# An antibody Fv on the sheet face of an SRPBCC protein

The Fv covers a face of β-strands, with a few flanking loops, on an SRPBCC family protein from Actinomycetes. Its heavy chain (HC) lies over a threonine-rich stretch, and its light chain (LC) over a hydrophobic patch bordered by charged residues.

Target: MQTTLQKTGPAPADLVWERYMNPLLWTSWSPQIRGVDASDDRLRDGTTGTVHGPLAVEVTFEVLVVDEPARTWLWRAWVGPESLGLTLEHGVQDAVRGSGQRGTRTWLTVSGLAPLVLGYSPVAYLALGRLVS

Starting Fv: VH: DVQLQESGPSLVKPSQTLSLTCSVTGDSVSSFSVSWIRKFPGNRLEYMGYVLINGKTYYNPSLKSRISITRDTSKNQYYLDLNSVTTEDTATYYCANSSLSYWGQGTLVTVSA VL: DIVLTQSPATLSVTPGNSVSLSCRASQSVIIILHWYQQKSHESPRLLIKAAKMLVSGIPSRFSGSGSGTDFTLSINSVETEDFGMYFCQQGLTQNKTFGGGTKLEIK

Modelled complex:
């Protein structure tokens, strides 16, 4: 199953991109994340790590590609076996908001088993709103 | 710069365990994920598996329970063990980073009586 | 497992001519398809990542295209140093897989 979510907000695109690329910033826009251990300070192809969530839940991840000029990146995240994980692709674009002011559009395409995609999507949608704020 | 180098025996007898070491050196190598790949005679490449920075592993199902990938983070060394080898395990063995963008030089291991 | 089928198996070319190498996946790999060159007695060298992204230091005569299941590596005006083996590799799944290779040789 695959679904695409998007949000537009007032944050500059450079800031939104940094919020994606720096794991130390993930706690600032995703309140479920209590901490992140990553192999790199800035995400790149092959960055791996662990996201620490509530109740000592640990999510393993691997960054598959980062395209800095295009401001897109693709990664996998899983708890337990990777076969039960999600594949996630993100992008950041400059946008003109409904008011005519400059802002940023971000998008997320989530792929995986239908129950995982459907269960994650509402949480991801809220996090994307905070990301662009 | 990150450098990877494989080491271990070049000749192993059938039914023995093939054991190789990948040494990772260079700047900023405090946390590293390693993959093992082998190239058979005839130029066929096979991904063998990985170990991540959190210690989780993945093994190619074709190698089933014969393979073990482990690490010693204090030495920046990563180990491949392949049990019960046959002549069909003769190959050049490579270690690489998780994105397969940095590869070691490769080491030829021949399995022969 | 995702099977990658490369064609042709061997490609003979006169230097200066252009060539295209094909890689077809048994199921979609989105864009997570990489191209490697391997010359005799060398380790594989990453040329193109994620279908079309040219790796730093690789000559611009190399380019990649495709998405989903059909991918192409193109070499514009082949040079003598380009002869060797070319492999595609999918990195989407845990069990990463390689194509069988295309040998590029002098005509």
């Amino acid at each position: 199953m695959q679904t695409t979510l998007q949000k537009t907000g007032p944050a500059p695109a450079d800031l939104v991109w940094e919020r994606y690329m720096n794991p130390l910033l993930w706690t600032s826009w995703s309140p479920q994340i209590r901490g992140v251990d990553a192999s790199d300070d800035r995400l790149r192809d092959g960055t791996t790590g662990t996201v620490h969530g509530p109740l000592a839940v640990e999510v393993t991840f691997e960054v598959l590609v980062v395209d800095e000029p295009a401001r897109t990146w693709l990664w996998r995240a899983w708890v337990g076996p990777e076969s039960l994980g999600l594949t996630l692709e993100h992008g950041v674009q400059d946008a003109v908001r409904g008011s005519g002011q400059r802002g940023t559009r971000t998008w997320l395409t989530v792929s995986g088993l239908a129950p995982l995609v459907l269960g994650y999507s509402p949480v991801a949608y809220l996090a994307l709103g905070r990301l662009v704020s | 710069d990150v450098q990877l180098q494989e080491s271990g025996p070049s000749l192993v007898k059938p039914s023995q365990t093939l054991s190789l070491t990948c040494s990772v050196t260079g700047d900023s190598v405090s946390s590293f994920s390693v993959s093992w790949i082998r190239k058979f005679p005839g130029n066929r490449l096979e991904y063998m598996g990985y170990v991540l920075i959190n210690g989780k592993t993945y093994y190619n199902p074709s190698l089933k329970s014969r393979i073990s990938i482990t690490r010693d983070t204090s030495k920046n060394q990563y180990y491949l063990d392949l049990n019960s080898v046959t002549t069909e395990d003769t190959a050049t063995y490579y270690c690489a980073n998780s994105s397969l963008s940095y590869w070691g030089q490769g080491t030829l291991v021949t399995v022969s009586a | 497992d995702i099977v990658l089928t490369q064609s042709p198996a061997t490609l003979s070319v006169t230097p200066g001519n252009s060539v295209s190498l094909s890689c077809r996946a048994s199921q979609s790999v989105i864009i997570i398809l990489h191209w490697y060159q391997q010359k005799s007695h060398e380790s594989p060298r990453l040329l193109i990542k994620a279908a079309k992204m040219l790796v730093s230091g690789i000559p611009s005569r190399f380019s990649g295209s495709g998405s989903g299941t059909d991918f192409t590596l193109s070499i514009n005006s082949v040079e003598t140093e380009d002869f060797g083996m070319y492999f595609c590799q999918q990195g989407l799944t845990q069990n990463k897989t390689f194509g069988g290779g295309t040998k590029l040789e002098i005509k």

Every structure and outcome here reflects a prediction model's reading of the interface, not an experiment. Numbering is sequential along each chain, and residues without an HC or LC label belong to the target. Each trial makes one swap in the reference, the best design so far, and is judged against it.

## CDR-L1 and CDR-L3 around L64

Trial 1, LC I32F, is predicted to impair binding severely. The CDR-L1 isoleucine rests on the target's L64, V65 and L74, while the variant cannot be placed with confidence. Phenylalanine is also hydrophobic, so the likely problem is the size and shape of its ring.

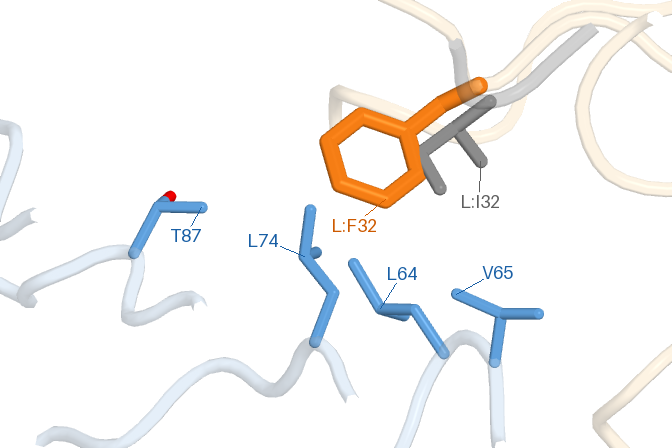
LC I32F, overlaid on the reference pose, with the old side chain gray, the new one orange, and target L64, V65, L74 and T87 blue. The close-ups each come from a single predicted structure, whose polar contacts are dashed; the discussion ignores those that don't recur across predictions.

Trial 2, LC L92H, underperforms badly in silico. This CDR-L3 leucine only grazes L64, R76 and T87, yet histidine leaves no reliable binding pose. Such light contacts do not explain so large a loss.

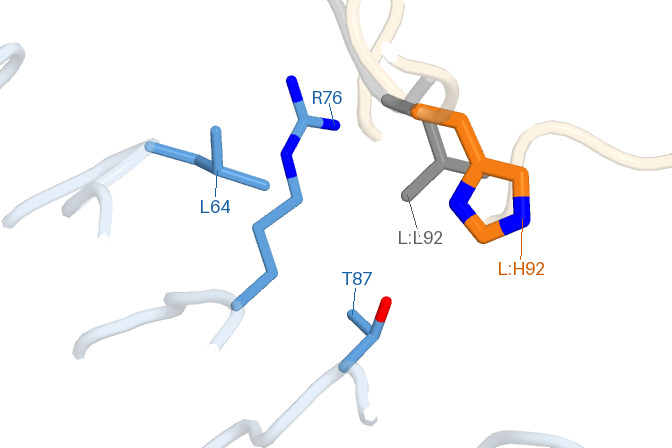
LC L92H beside target L64, R76 and T87.

## The heavy chain around T48

Trial 3, HC I53V, is predicted to improve binding and enters the reference. In CDR-H2, isoleucine touches A38, S39, T48 and G49, whereas valine keeps only S39 and T48. The gain comes despite reduced contact, suggesting that a compact side chain sits more comfortably here.

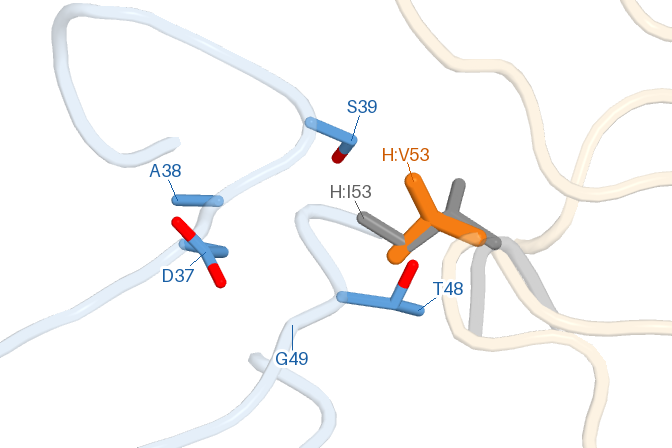
HC I53V with target D37, A38, S39, T48 and G49.

Trial 4, HC S98T, is predicted to be very harmful. The CDR-H3 serine hydrogen-bonds to the backbone of G46, and the threonine variant has no dependable placement. The hydroxyl is retained, so there may simply be no room for an added methyl this close to the target's main chain.

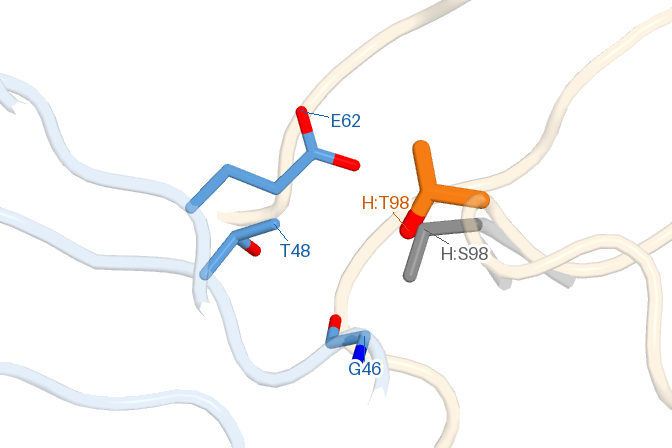
HC S98T, overlaid on the reference pose, near target G46, T48 and E62.

## CDR-L1 along L74

In trial 5, the LC I32W variant is predicted to bind far more weakly. Isoleucine's packing against L64, V65 and L74 gives way to an uncertain complex. Taken with phenylalanine, this suggests a site that fits a branched aliphatic group but not a bulky ring.

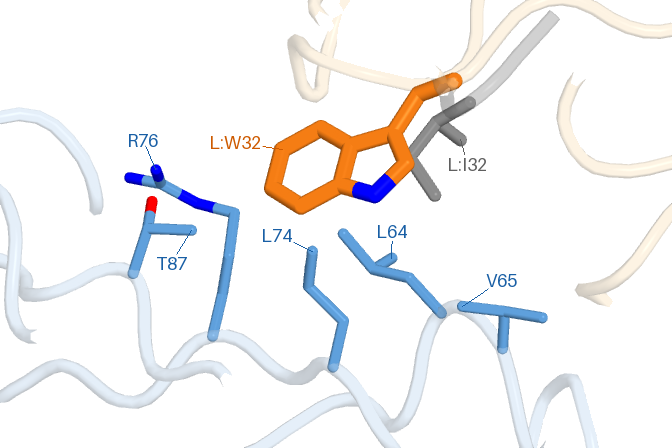
LC I32W, overlaid on the reference pose, with target L64, V65, L74, R76 and T87.

Trial 6, LC I30S, is predicted to diminish binding sharply. Isoleucine leans on L74, and with serine no convincing arrangement emerges. A small polar side chain presumably cannot replace that hydrophobic cover.

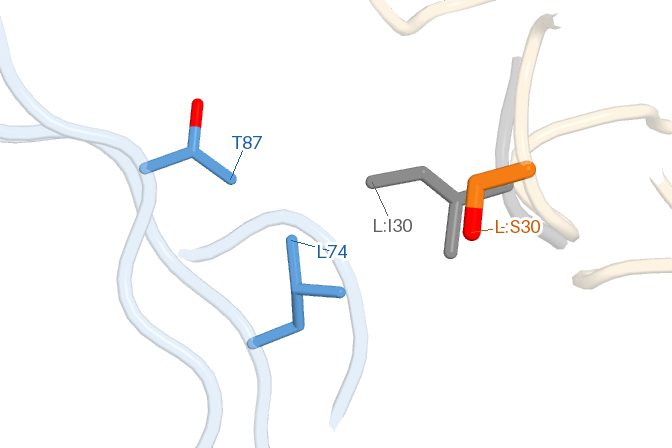
LC I30S, overlaid on the reference pose, next to target L74 and T87.

Trial 7, LC I31Y, is predicted to boost binding and is carried forward. Where isoleucine just brushes V65, tyrosine lies against L74 and E89 and hydrogen-bonds to the latter. A ring with a polar edge plausibly suits this boundary between hydrophobic and charged surface.

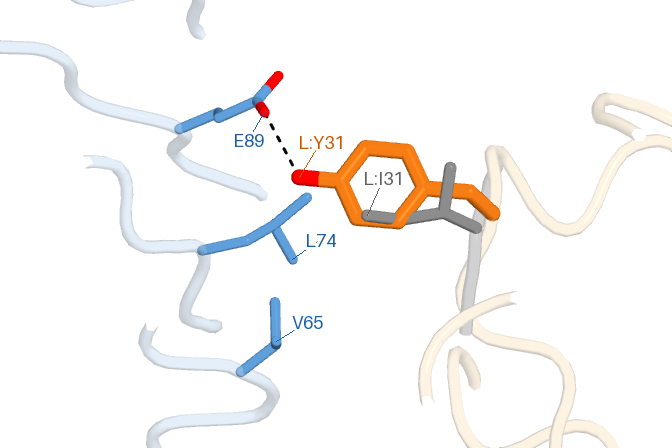
LC I31Y with target V65, L74 and E89.

## CDR-L3 near R76, E82 and E62

Trial 8, LC L92Q, is predicted to impair binding greatly. Leucine's glancing contacts give way to a backbone hydrogen bond with R76. Elsewhere HC K56 gains a hydrogen bond to T60, but LC K96 loses its salt bridge with E62. That loss may outweigh both new bonds.

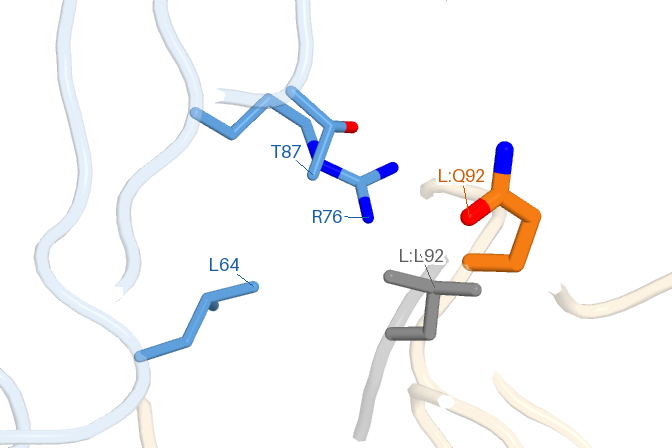
LC L92Q among target L64, R76 and T87.

Trial 9, LC Q94T, outperforms the reference in silico and replaces it. Glutamine only rests against E82, while threonine touches both W78 and E82 and hydrogen-bonds to E82. HC Y50 also gains packing and a hydrogen bond with E62, and HC K56 trades packing on T60 for a hydrogen bond. The shorter side chain may let both chains seat better.

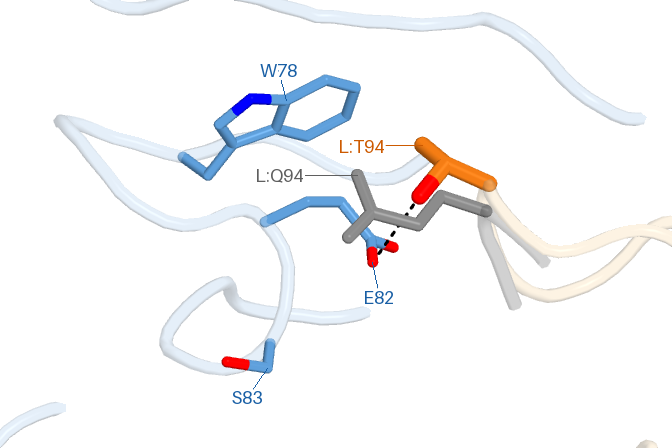
LC Q94T with target W78, E82 and S83.

Trial 10, LC L92D, is predicted to be strongly harmful. Like leucine, aspartate skims L64, R76 and E82, but it misses T87 and forms no salt bridge with R76. LC I30 loses its contact with L74, and LC I32 its contact with V65. All three polar replacements fare poorly, so the leucine may help seat the neighboring hydrophobic residues.

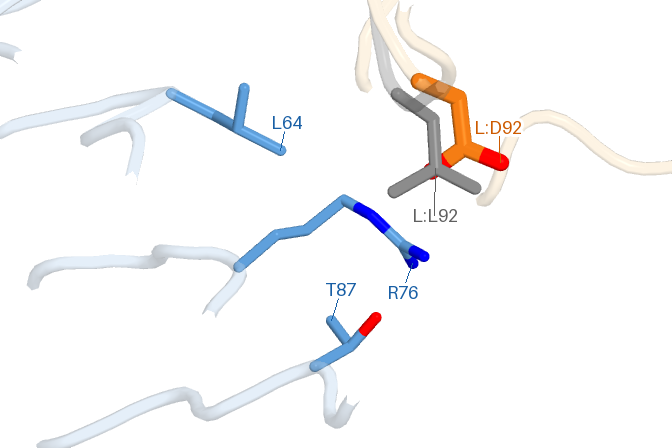
LC L92D near target L64, R76 and T87.

With LC K96V in trial 11, the Fv is predicted to bind much more weakly. Lysine forms a salt bridge with E62 that a short, neutral valine cannot make, and the variant finds no trustworthy pose. This supports the idea that the charge pair anchors CDR-L3.

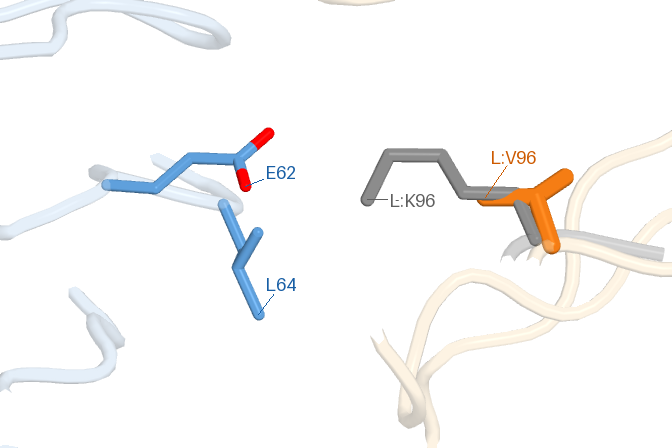
LC K96V, overlaid on the reference pose, beside target E62 and L64.

## CDR-L2 at D67

Trial 12, LC M53I, is predicted to be harmless but brings no clear gain, so the reference keeps methionine. Both side chains lie against D67, and this contact appears to tolerate either shape.

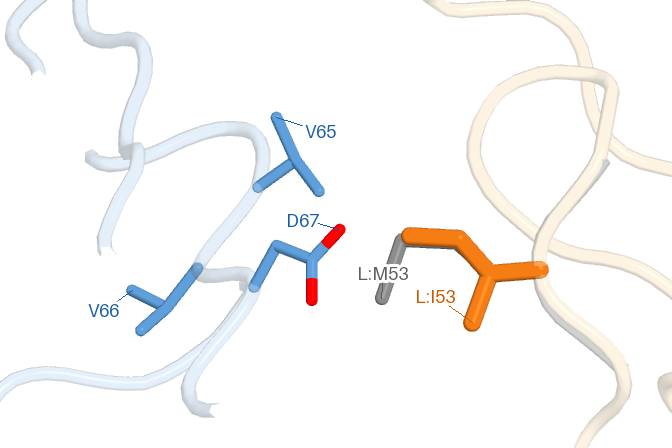
LC M53I with target V65, V66 and D67.

## CDR-H2 around T60

Trial 13, HC K56R, underperforms in silico. Lysine hydrogen-bonds to T60, whereas arginine makes only faint contact with T60 and G80. With charge unchanged, the geometry of the side chain's tip is probably what matters.

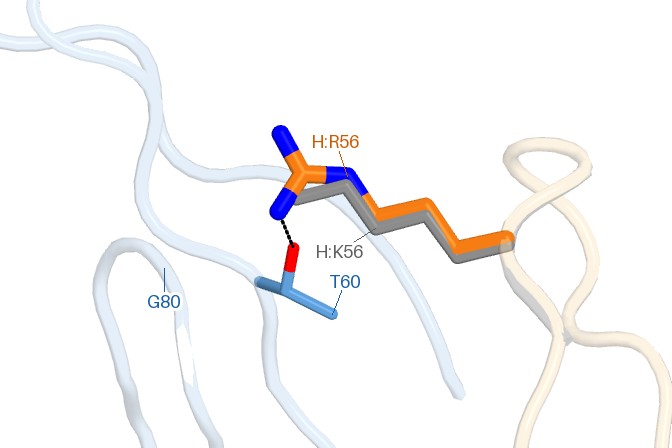
HC K56R near target T60 and G80.

Trial 14, HC N54R, is predicted to diminish binding. Asparagine's hydrogen bonds to T50 and T60 are exchanged for a salt bridge with D37. HC S98 gains packing on G46, but HC L52 comes off W78, HC K56 loses its bond to T60, and LC I30 leaves L74. The new charge pair apparently cannot repay this wider disruption.

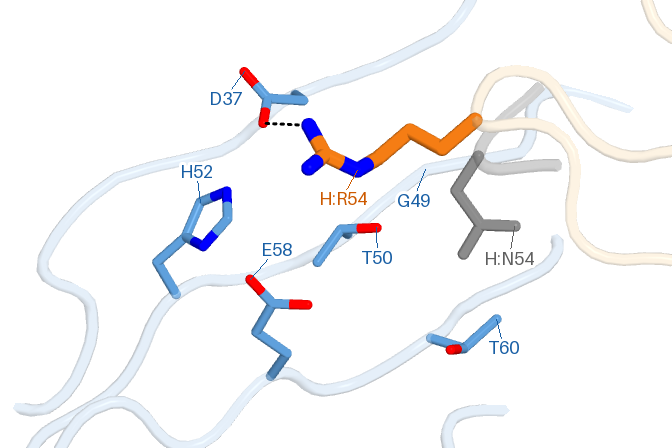
HC N54R with target D37, G49, T50, H52, E58 and T60.

## CDR-L1 at E89

Trial 15, LC Y31H, leaves predicted binding about the same, and tyrosine stays. In the reference, tyrosine packs against V65, L74 and E89 and hydrogen-bonds to E89, while histidine scarcely reaches any of them. The contacts do not account for the tie, which cautions against crediting tyrosine's earlier gain to its hydrogen bond.

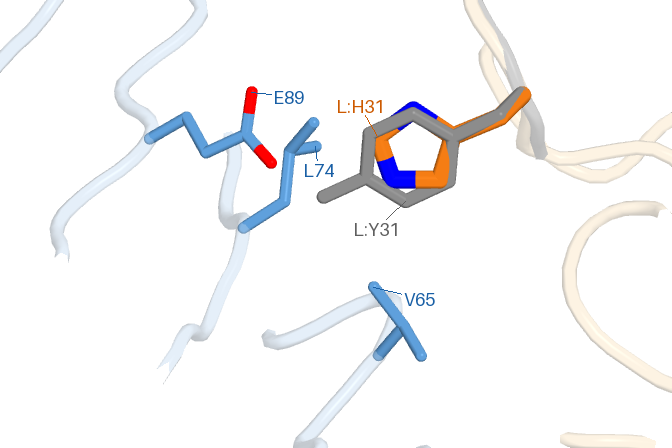
LC Y31H beside target V65, L74 and E89.

## CDR-H2 between S39 and T48

Trial 16, HC V53H, is predicted to impair binding. Valine touches S39 and T48 and has a backbone hydrogen bond with T48. Histidine contacts A38 and S39 and also bonds to T48. HC S98 gains packing on G46 and LC T94 a backbone hydrogen bond with E82, but HC Y50 loses its hold on E62, and HC L52 on W78. As with isoleucine, extra bulk here seems to make CDR-H2 fit less well.

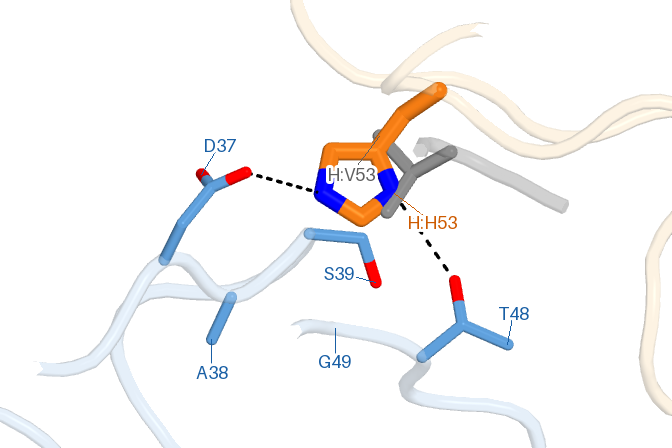
HC V53H with target D37, A38, S39, T48 and G49.

## The whole interface

The best design combines HC I53V with LC I31Y/Q94T. It is predicted to bind far more tightly than the starting Fv, and its interface is modelled with confidence.

Final Fv: VH: DVQLQESGPSLVKPSQTLSLTCSVTGDSVSSFSVSWIRKFPGNRLEYMGYVLVNGKTYYNPSLKSRISITRDTSKNQYYLDLNSVTTEDTATYYCANSSLSYWGQGTLVTVSA VL: DIVLTQSPATLSVTPGNSVSLSCRASQSVIYILHWYQQKSHESPRLLIKAAKMLVSGIPSRFSGSGSGTDFTLSINSVETEDFGMYFCQQGLTTNKTFGGGTKLEIK

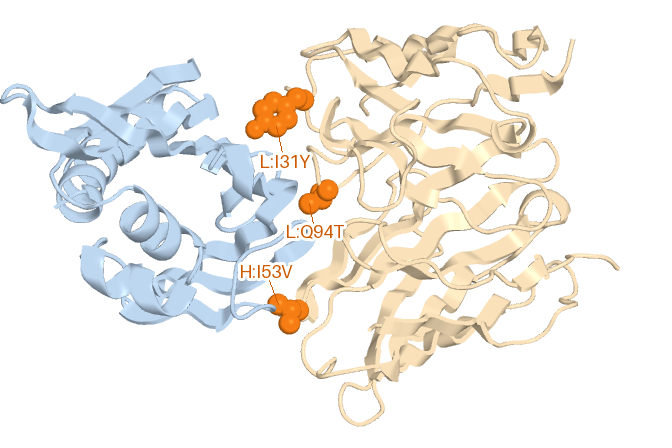
The final complex, with the target pale blue, the Fv pale orange, and side chains that differ from the start as orange spheres.

On the target's L64, V65 and L74 patch, the predictions favor aliphatic side chains at LC 30 and LC 32, with a polar ring, tyrosine or histidine, at LC 31 toward E89. In CDR-L3 they favor leucine at LC 92 despite its sparse contacts, a short hydrogen-bonding threonine at LC 94 against W78 and E82, and lysine at LC 96 opposite E62. LC 53 accepts either methionine or isoleucine.

Over the threonine-rich strands, they favor a compact valine at HC 53 and well-fitted hydrogen bonds from HC N54, HC K56 and HC S98. The modelled interface also includes HC S33 on T48, HC Y50 on E62, HC L52 and HC Y58 on W78, and a salt bridge from LC K49 to D45, though no swap tests these positions.

The predictions argue against large rings at LC 32, polar replacements at LC 92, serine at LC 30, loss of the lysine at LC 96, added bulk at HC 53 or HC 98, and arginine at HC 54 or HC 56. They tend to reward a new contact only when the rest of the interface stays seated.